Antibody side chains at a cyanobacterial protein surface

The site posed a mixed chemical problem: an antibody had to cover nonpolar side chains, satisfy backbone hydrogen bonds along a strand, and accommodate loops bearing both charges. The target was a putative restriction endonuclease domain-containing protein from Cyanophyceae, possibly a single domain of it.

Target sequence: MSPSDSLEDSQTKMREYIDNQVKLGWLINRKTRQVEIYRQEKPTQVLDSPTQLFGEDILPGFILNLQLVW

Starting antibody Fv: VH: QVQLVQSGAEVKKPGASVKVSCKASGYTSTDDVSSWVRQAPGQGIEWMGWIFSLNGQTNYAQKVQGRVTMTTDRSTSTAYMDLRSLRSDDTAVYYCARLPILLGDNSVGLNIKDVWGQGTTVTVSS VL: DVVMTQSPLSLPVTLGQPASISCRSSQSLLEDEDITALNWFQQRPGQSPRRLIYKASRRDSGVPDRFSGSGSGTDFTLKISRVEAEDVGFYYCMQGIQLPLTFGGGTKVEIK

Backbone model:
Amino acid sequence: MSPSDSLEDSQTKMREYIDNQVKLGWLINRKTRQVEIYRQEKPTQVLDSPTQLFGEDILPGFILNLQLVW
Amino acid sequence: QVQLVQSGAEVKKPGASVKVSCKASGYTSTDDVSSWVRQAPGQGIEWMGWIFSLNGQTNYAQKVQGRVTMTTDRSTSTAYMDLRSLRSDDTAVYYCARLPILLGDNSVGLNIKDVWGQGTTVTVSS
Amino acid sequence: DVVMTQSPLSLPVTLGQPASISCRSSQSLLEDEDITALNWFQQRPGQSPRRLIYKASRRDSGVPDRFSGSGSGTDFTLKISRVEAEDVGFYYCMQGIQLPLTFGGGTKVEIK
């Protein structure tokens, strides 16, 4: 049984979610202050120290303020 | 295997208030986006608003702005919609639709499959 | 508000035959590049709505492949390649480009 919670494990789990049921995913790495954005049929996008994340067409008008997360 | 059970039917007079509950079971997360819609008899679907349970952020349709409050109780996995100053044209079936959020220690996922409650009939008559 | 217009309002079909429902929006539903914020919902008699199609053409989990969505910009179509008895009910398009979220007026699909 692999240890859970490594960055690689989280990336694999997030990709699995996207392949099955999740339309929009955020992997928030507090150590590097990077956010990986996962979308169906799109390459993973990496943002460096973003201040906000948006819900896009899944949750129009939603904004997550990352100031409270960092 | 998530199920949503809404509170029972209500009959109200104009000017009263109604609070509809929407309790989830089978959730693995305590957070979601809860959306509320309504469907008047013989009519289509009207969106009323949504609430994000994690931070309480809401957005309400302008038609009900000022008369509606949406809340959540995370400890009971229950969402609420409180509609005040009822009018006869508020007569409808009210549905909650909840989109579970997949929360890890460092991740948030927005699910493509929402879950719907069975509906709550609210009748407003003089 | 984005106005969503469906046609026809009533669609009687013979079992096993195709059905086609149109939806038009008052403004483009194209978000950045390839994202089209158009959804289709089914509401069977006595049931709550369920999503069939998102992003104009993608089937939601568990939706049979006889359902297909197409279109872009302001004009969209839901097709049922061979109507089955369980397909009876109302069908609604919904735009997700901006708040308030708005639905089409619905199309009643019935057998005959």

All structures and binding effects described here were predicted rather than measured. Numbering ran sequentially along each chain. Swaps were made on the best design so far and carried forward only where stated.

The first design had aspartate in place of heavy-chain Asn111 and proline in place of heavy-chain Ile112, and was predicted to underperform the start. Both original residues had touched target Gln21, Ile112 through a backbone hydrogen bond. No reliable pose emerged, perhaps because proline lacks an amide hydrogen to donate.

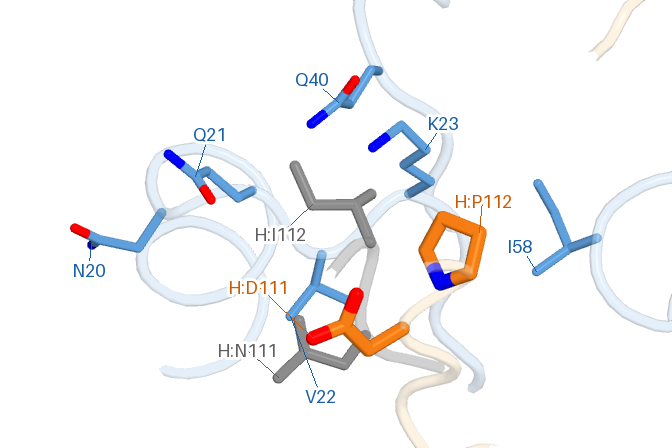
Heavy-chain Asp111 and Pro112 near target Gln21 and Lys23, with old side chains gray, new ones orange and target residues blue. Throughout, dashed lines are the polar contacts of just the one model drawn; the text follows the consensus of the predictions, so the two can differ.

For lysine in place of light-chain Gly96 and phenylalanine in place of light-chain Leu101, the computed verdict was unfavorable. Gly96 had grazed target Pro60, and Leu101 had rested against it. The variant could not be placed confidently, possibly because larger side chains crowded that loop.

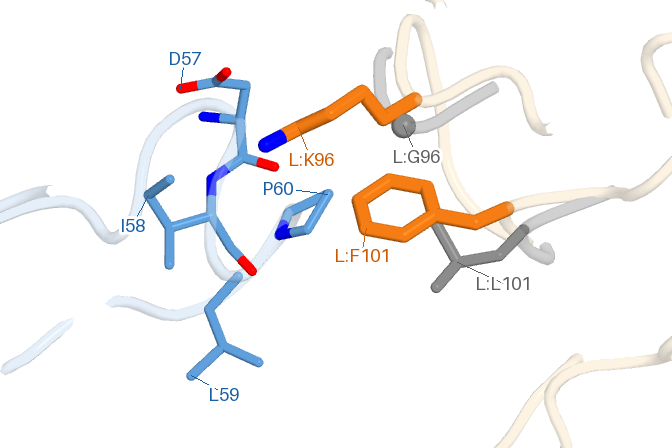
Light-chain Lys96 and Phe101, overlaid on the earlier pose near target Asp57 and Pro60.

For predicted binding, threonine in place of heavy-chain Leu102 with asparagine in place of light-chain Gly96 was detrimental. Leu102 had covered target Tyr17 and Val22. Threonine may have covered them poorly, or asparagine may have needed too much room, but no dependable structure distinguished these explanations.

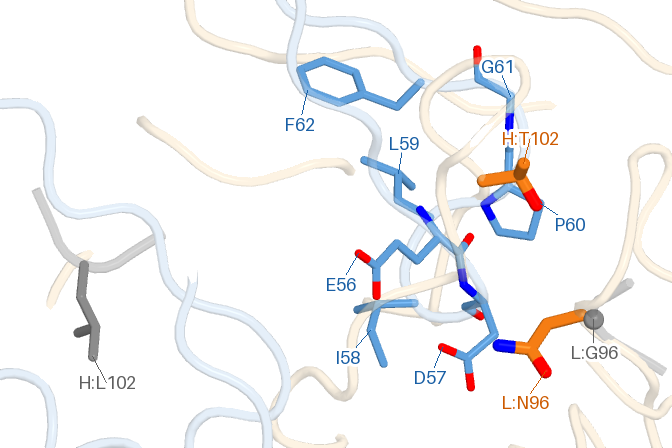
Heavy-chain Thr102 and light-chain Asn96, overlaid on the earlier pose with target Asp57, Leu59 and Pro60.

With arginine in place of heavy-chain Val108 and glutamine in place of light-chain Leu99, expected affinity was lower. The old side chains had lain against target Trp26 and Pro60, respectively. Polar replacements plausibly suited those rings less well, although the new pose was uncertain.

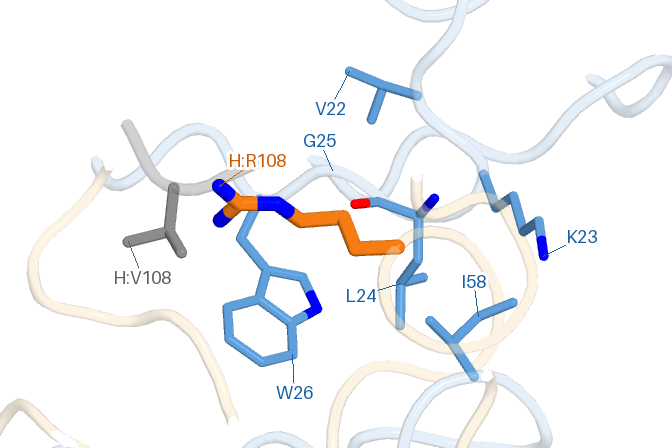
Heavy-chain Arg108, overlaid on the earlier pose near target Leu24 and Trp26.

A design with proline in place of heavy-chain Asp105 and leucine in place of light-chain Lys55 was predicted to trail the start. Asp105 had sat near the like charge of target Asp5, while Lys55 had brushed target Asp57. Any relief from repulsion was apparently outweighed, and no convincing complex showed why.

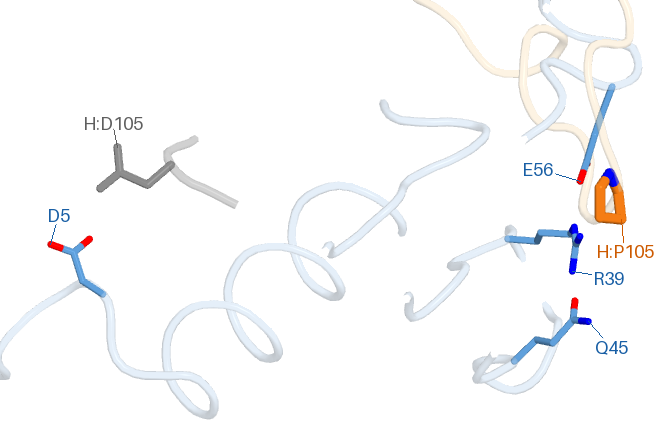
Heavy-chain Pro105, overlaid on the earlier pose with target Asp5 and Arg39.

The modelled verdict on phenylalanine in place of heavy-chain Trp50 and aspartate in place of heavy-chain Ser107 was unfavorable. Trp50 had met target Leu59 and Phe62, and Ser107 had met target Met14 and Leu27. The pose was unresolved, but a smaller ring or a charge on a nonpolar patch could each have hurt.

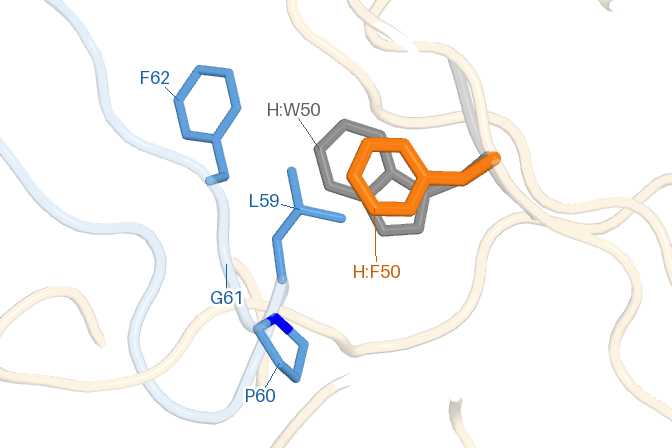
Heavy-chain Phe50, overlaid on the earlier pose near target Leu59 and Phe62.

As far as predicted binding went, aspartate in place of heavy-chain Asn111 with tyrosine in place of light-chain Glu33 was beneficial, and both were kept. Glu33 had lacked a steady partner, whereas tyrosine lay against target Arg39, Gln45 and Glu56 and made a backbone hydrogen bond to Lys42. Heavy-chain position 111 shifted from target Gln21 to Lys23 and Ile58. Either swap could have helped, and aspartate's acceptance here cast suspicion on the proline in the first design.

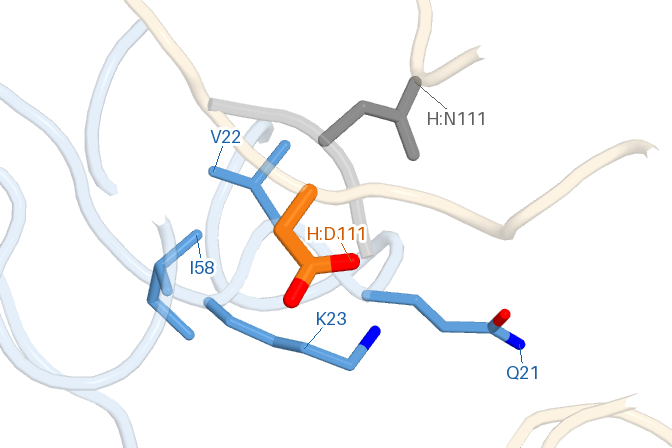
Aspartate in place of heavy-chain Asn111, with target Gln21, Lys23 and Ile58.

With tryptophan in place of heavy-chain Ile112 and phenylalanine in place of light-chain Tyr54, computed affinity fell. Both originals had contacted target Lys23, and Tyr54 had hydrogen-bonded to target Gln40. Added bulk or the missing hydroxyl might explain why no trustworthy pose appeared.

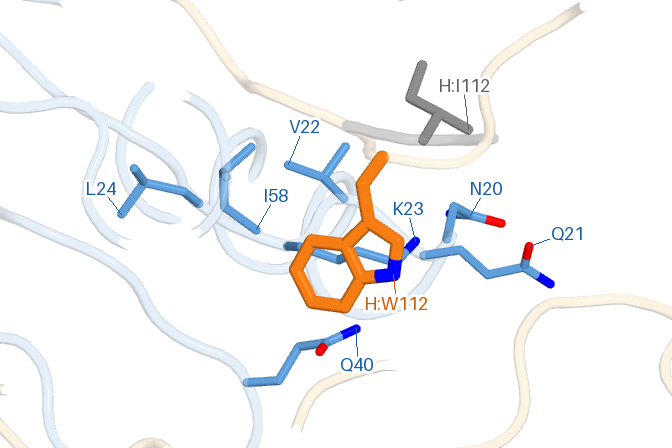
Heavy-chain Trp112, overlaid on the earlier pose near target Val22, Lys23 and Gln40.

A design with phenylalanine in place of heavy-chain Ser107 and serine in place of light-chain Gly96 was predicted to outperform the best design so far, and replaced it. Ser107 had by then touched only target Met14, while the ring also reached Tyr17 and Leu27. Ser96 turned a glancing contact into a hydrogen bond to the target's Asp57 backbone, perhaps fitting where lysine and asparagine had been too large.

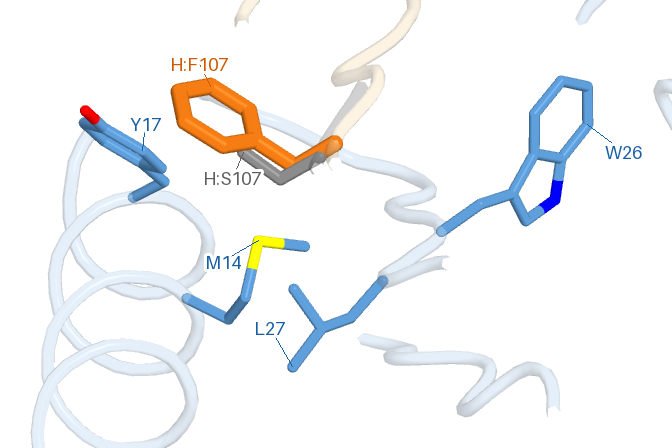
Phenylalanine in place of heavy-chain Ser107, with target Met14, Tyr17 and Leu27.

For isoleucine in place of heavy-chain Leu99 and leucine in place of heavy-chain Gly109, the predicted verdict was favorable, and both were retained. Ile99 reached target Leu59, where leucine had made no steady contact. Glycine had scarcely met the target, but Leu109 settled against its Met14, Tyr17 and Val22, probably filling a nonpolar gap. Heavy-chain Leu102 and Phe107 gave up their contacts with Tyr17.

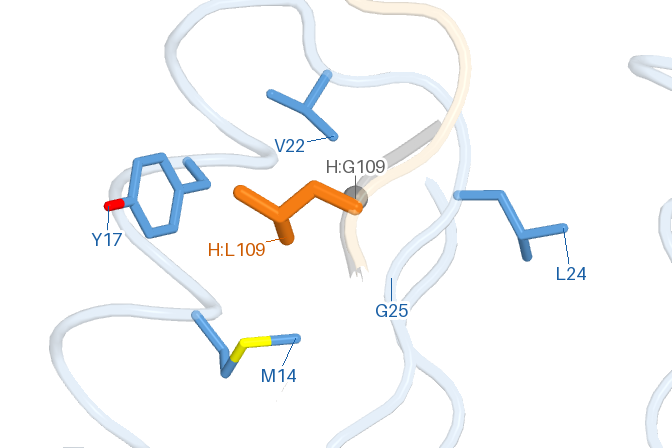
Leucine in place of heavy-chain Gly109, with target Met14, Tyr17 and Val22.

For modelled binding, phenylalanine in place of heavy-chain Leu103 with asparagine back in place of heavy-chain Asp111 was beneficial, and both were carried forward. Phe103 reached target Leu64 from a previously idle position. Heavy-chain Ile101 gained target Leu59, and heavy-chain Phe107 regained target Tyr17. Asn111 largely gave up aspartate's contacts with target Lys23 and Ile58, so added nonpolar packing seemed the likelier cause.

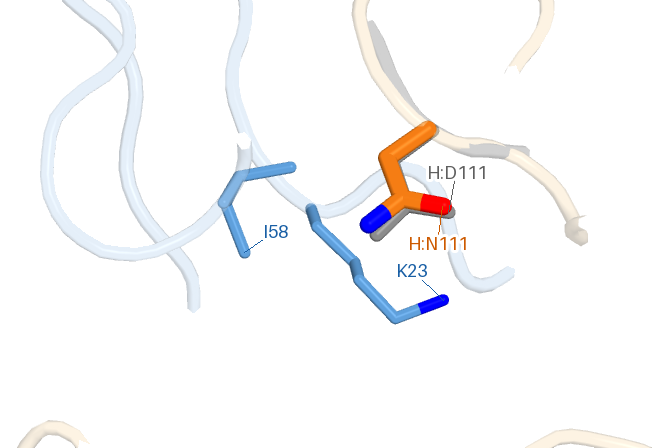
Asparagine in place of heavy-chain Asp111, with target Lys23 and Ile58.

With serine in place of light-chain Glu31 and glycine in place of light-chain Asp34, predicted affinity was lower. Serine removed a like charge near target Asp57, but glycine traded a salt bridge to target Lys42 for a backbone hydrogen bond. Light-chain Tyr33 also lost its hydrogen bonds, and these losses probably outweighed the relief.

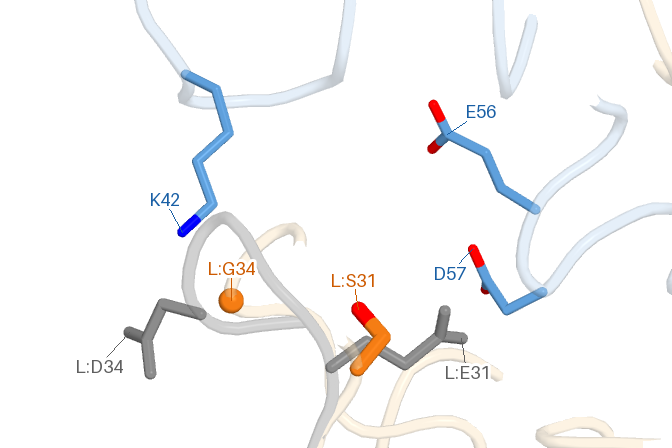
Light-chain Ser31 and Gly34, with target Lys42, Glu56 and Asp57.

A design with glycine in place of both light-chain Tyr33 and Asp34 was computed to underperform the best design so far. Position 33 kept its backbone hydrogen bond to target Lys42, but the salt bridge and the contacts with target Arg39 and Gln45 disappeared. Backbone contact alone seemed insufficient here.

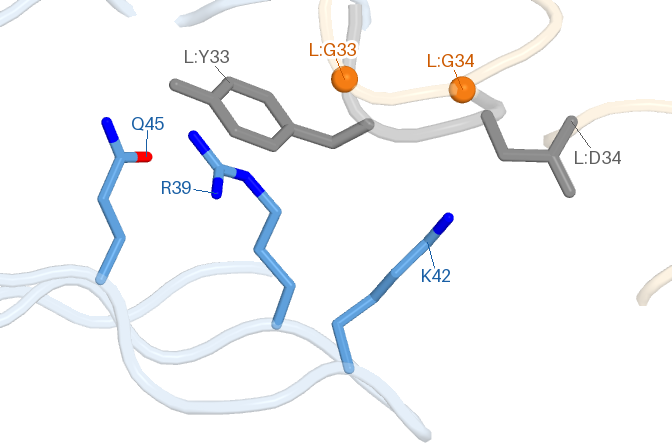
Light-chain Gly33 and Gly34, with target Arg39, Lys42 and Gln45.

For tyrosine in place of heavy-chain Ile101 and arginine in place of light-chain Asp60, the predicted verdict was strongly unfavorable. Ile101 had nestled against target Leu59 and Phe62, whereas tyrosine only skimmed Leu59, and heavy-chain Ile99 and Phe107 lost packing too. The charge reversal removed Asp60's salt bridge to target Lys23. Both disruptions could have contributed.

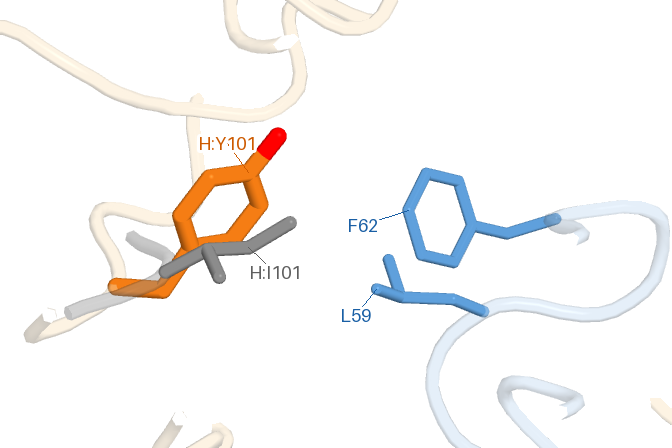
Tyrosine in place of heavy-chain Ile101, with target Leu59 and Phe62.

As far as expected binding went, leucine in place of both heavy-chain Asn59 and light-chain Ile35 was detrimental. Leu59 of the heavy chain pressed closer to target Gly61, but heavy-chain Gln57 lost its hydrogen bond there. Light-chain position 35 moved from target Asp57 to Lys42, whose salt bridge with light-chain Asp34 vanished. New packing apparently displaced useful polar contacts.

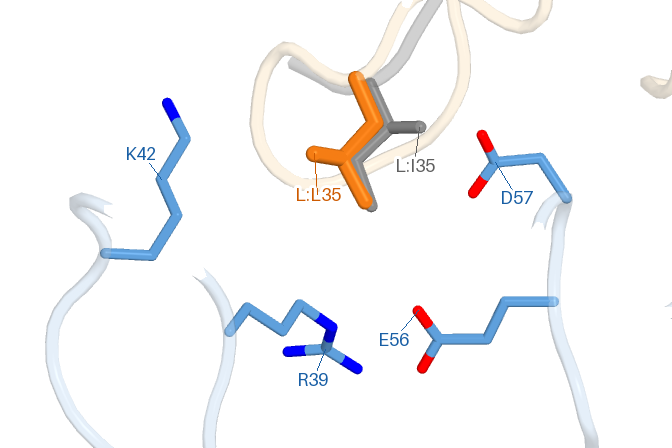
Leucine in place of light-chain Ile35, with target Lys42 and Asp57.

With tyrosine in place of heavy-chain Leu110 and glutamine in place of light-chain Asp60, modelled affinity was far lower. Tyrosine kept leucine's contacts with target Leu24, Trp26 and Leu59 and added Phe62, but heavy-chain Ile99 and Ile101 lost their hold on that patch, suggesting crowding. Glutamine reduced the salt bridge with target Lys23 to a hydrogen bond.

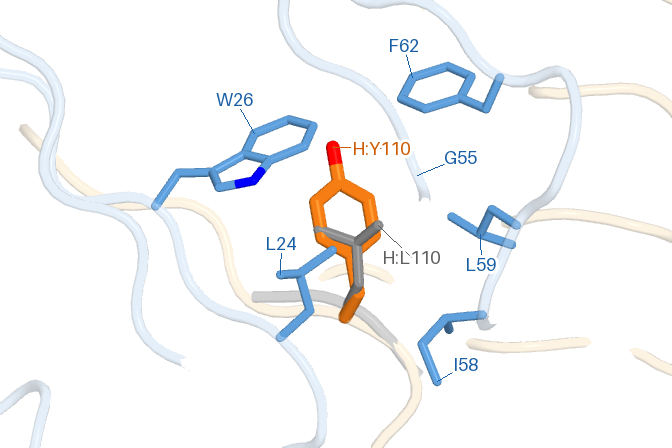
Tyrosine in place of heavy-chain Leu110, with target Leu24, Trp26, Leu59 and Phe62.

A design with valine in place of heavy-chain Ile101 and alanine in place of light-chain Leu99 was predicted to fall behind the best design so far. Valine lost target Phe62 and only grazed Leu59, while alanine lost target Gly61 and hardly reached Pro60. Both seemed too short to maintain the packing.

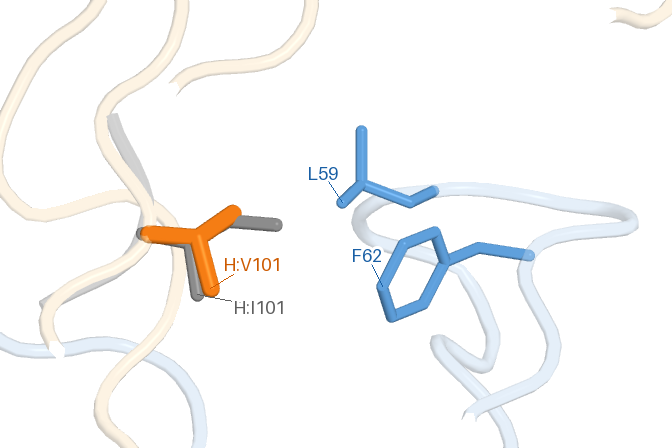
Valine in place of heavy-chain Ile101, with target Leu59 and Phe62.

The best design overall differed from the start by heavy-chain Ile99, Phe103, Phe107 and Leu109 and light-chain Tyr33 and Ser96. It was predicted to bind far better, with a confidently modelled interface.

Final sequence: VH: QVQLVQSGAEVKKPGASVKVSCKASGYTSTDDVSSWVRQAPGQGIEWMGWIFSLNGQTNYAQKVQGRVTMTTDRSTSTAYMDLRSLRSDDTAVYYCARIPILFGDNFVLLNIKDVWGQGTTVTVSS VL: DVVMTQSPLSLPVTLGQPASISCRSSQSLLEDYDITALNWFQQRPGQSPRRLIYKASRRDSGVPDRFSGSGSGTDFTLKISRVEAEDVGFYYCMQSIQLPLTFGGGTKVEIK

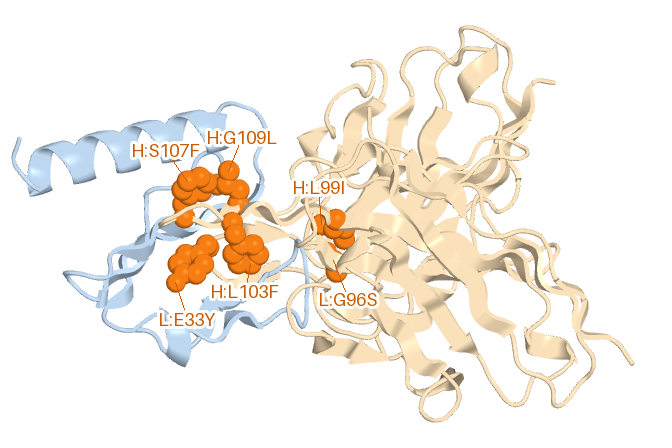
The final complex, with the target pale blue, the binder pale orange and side chains that differ from the start as orange spheres.

The predictions favored a heavy-chain CDR3 whose residues 106, 108 and 110 paired their backbone with target Ile28, Trp26 and Leu24, surrounded by well-fitted nonpolar side chains. Heavy-chain Phe107 and Leu109 covered target Met14 and Tyr17, heavy-chain Phe103 reached target Leu64, and the medium-sized heavy-chain Ile99, Ile101 and Leu110 shared target Leu59.

On the light chain, they favored Tyr33 against target Arg39 and Gln45, a small hydrogen-bonding residue at 96, and leucines at 99 and 101 against target Pro60. Light-chain acids at 34 and 60 complemented target Lys42 and Lys23. Because swaps came in pairs, individual contributions remained inferences, but the predictions argued against breaking those salt bridges, putting charges on nonpolar patches, introducing proline into the pairing loop, and enlarging or trimming the side chains fitted around target Leu59 and Pro60.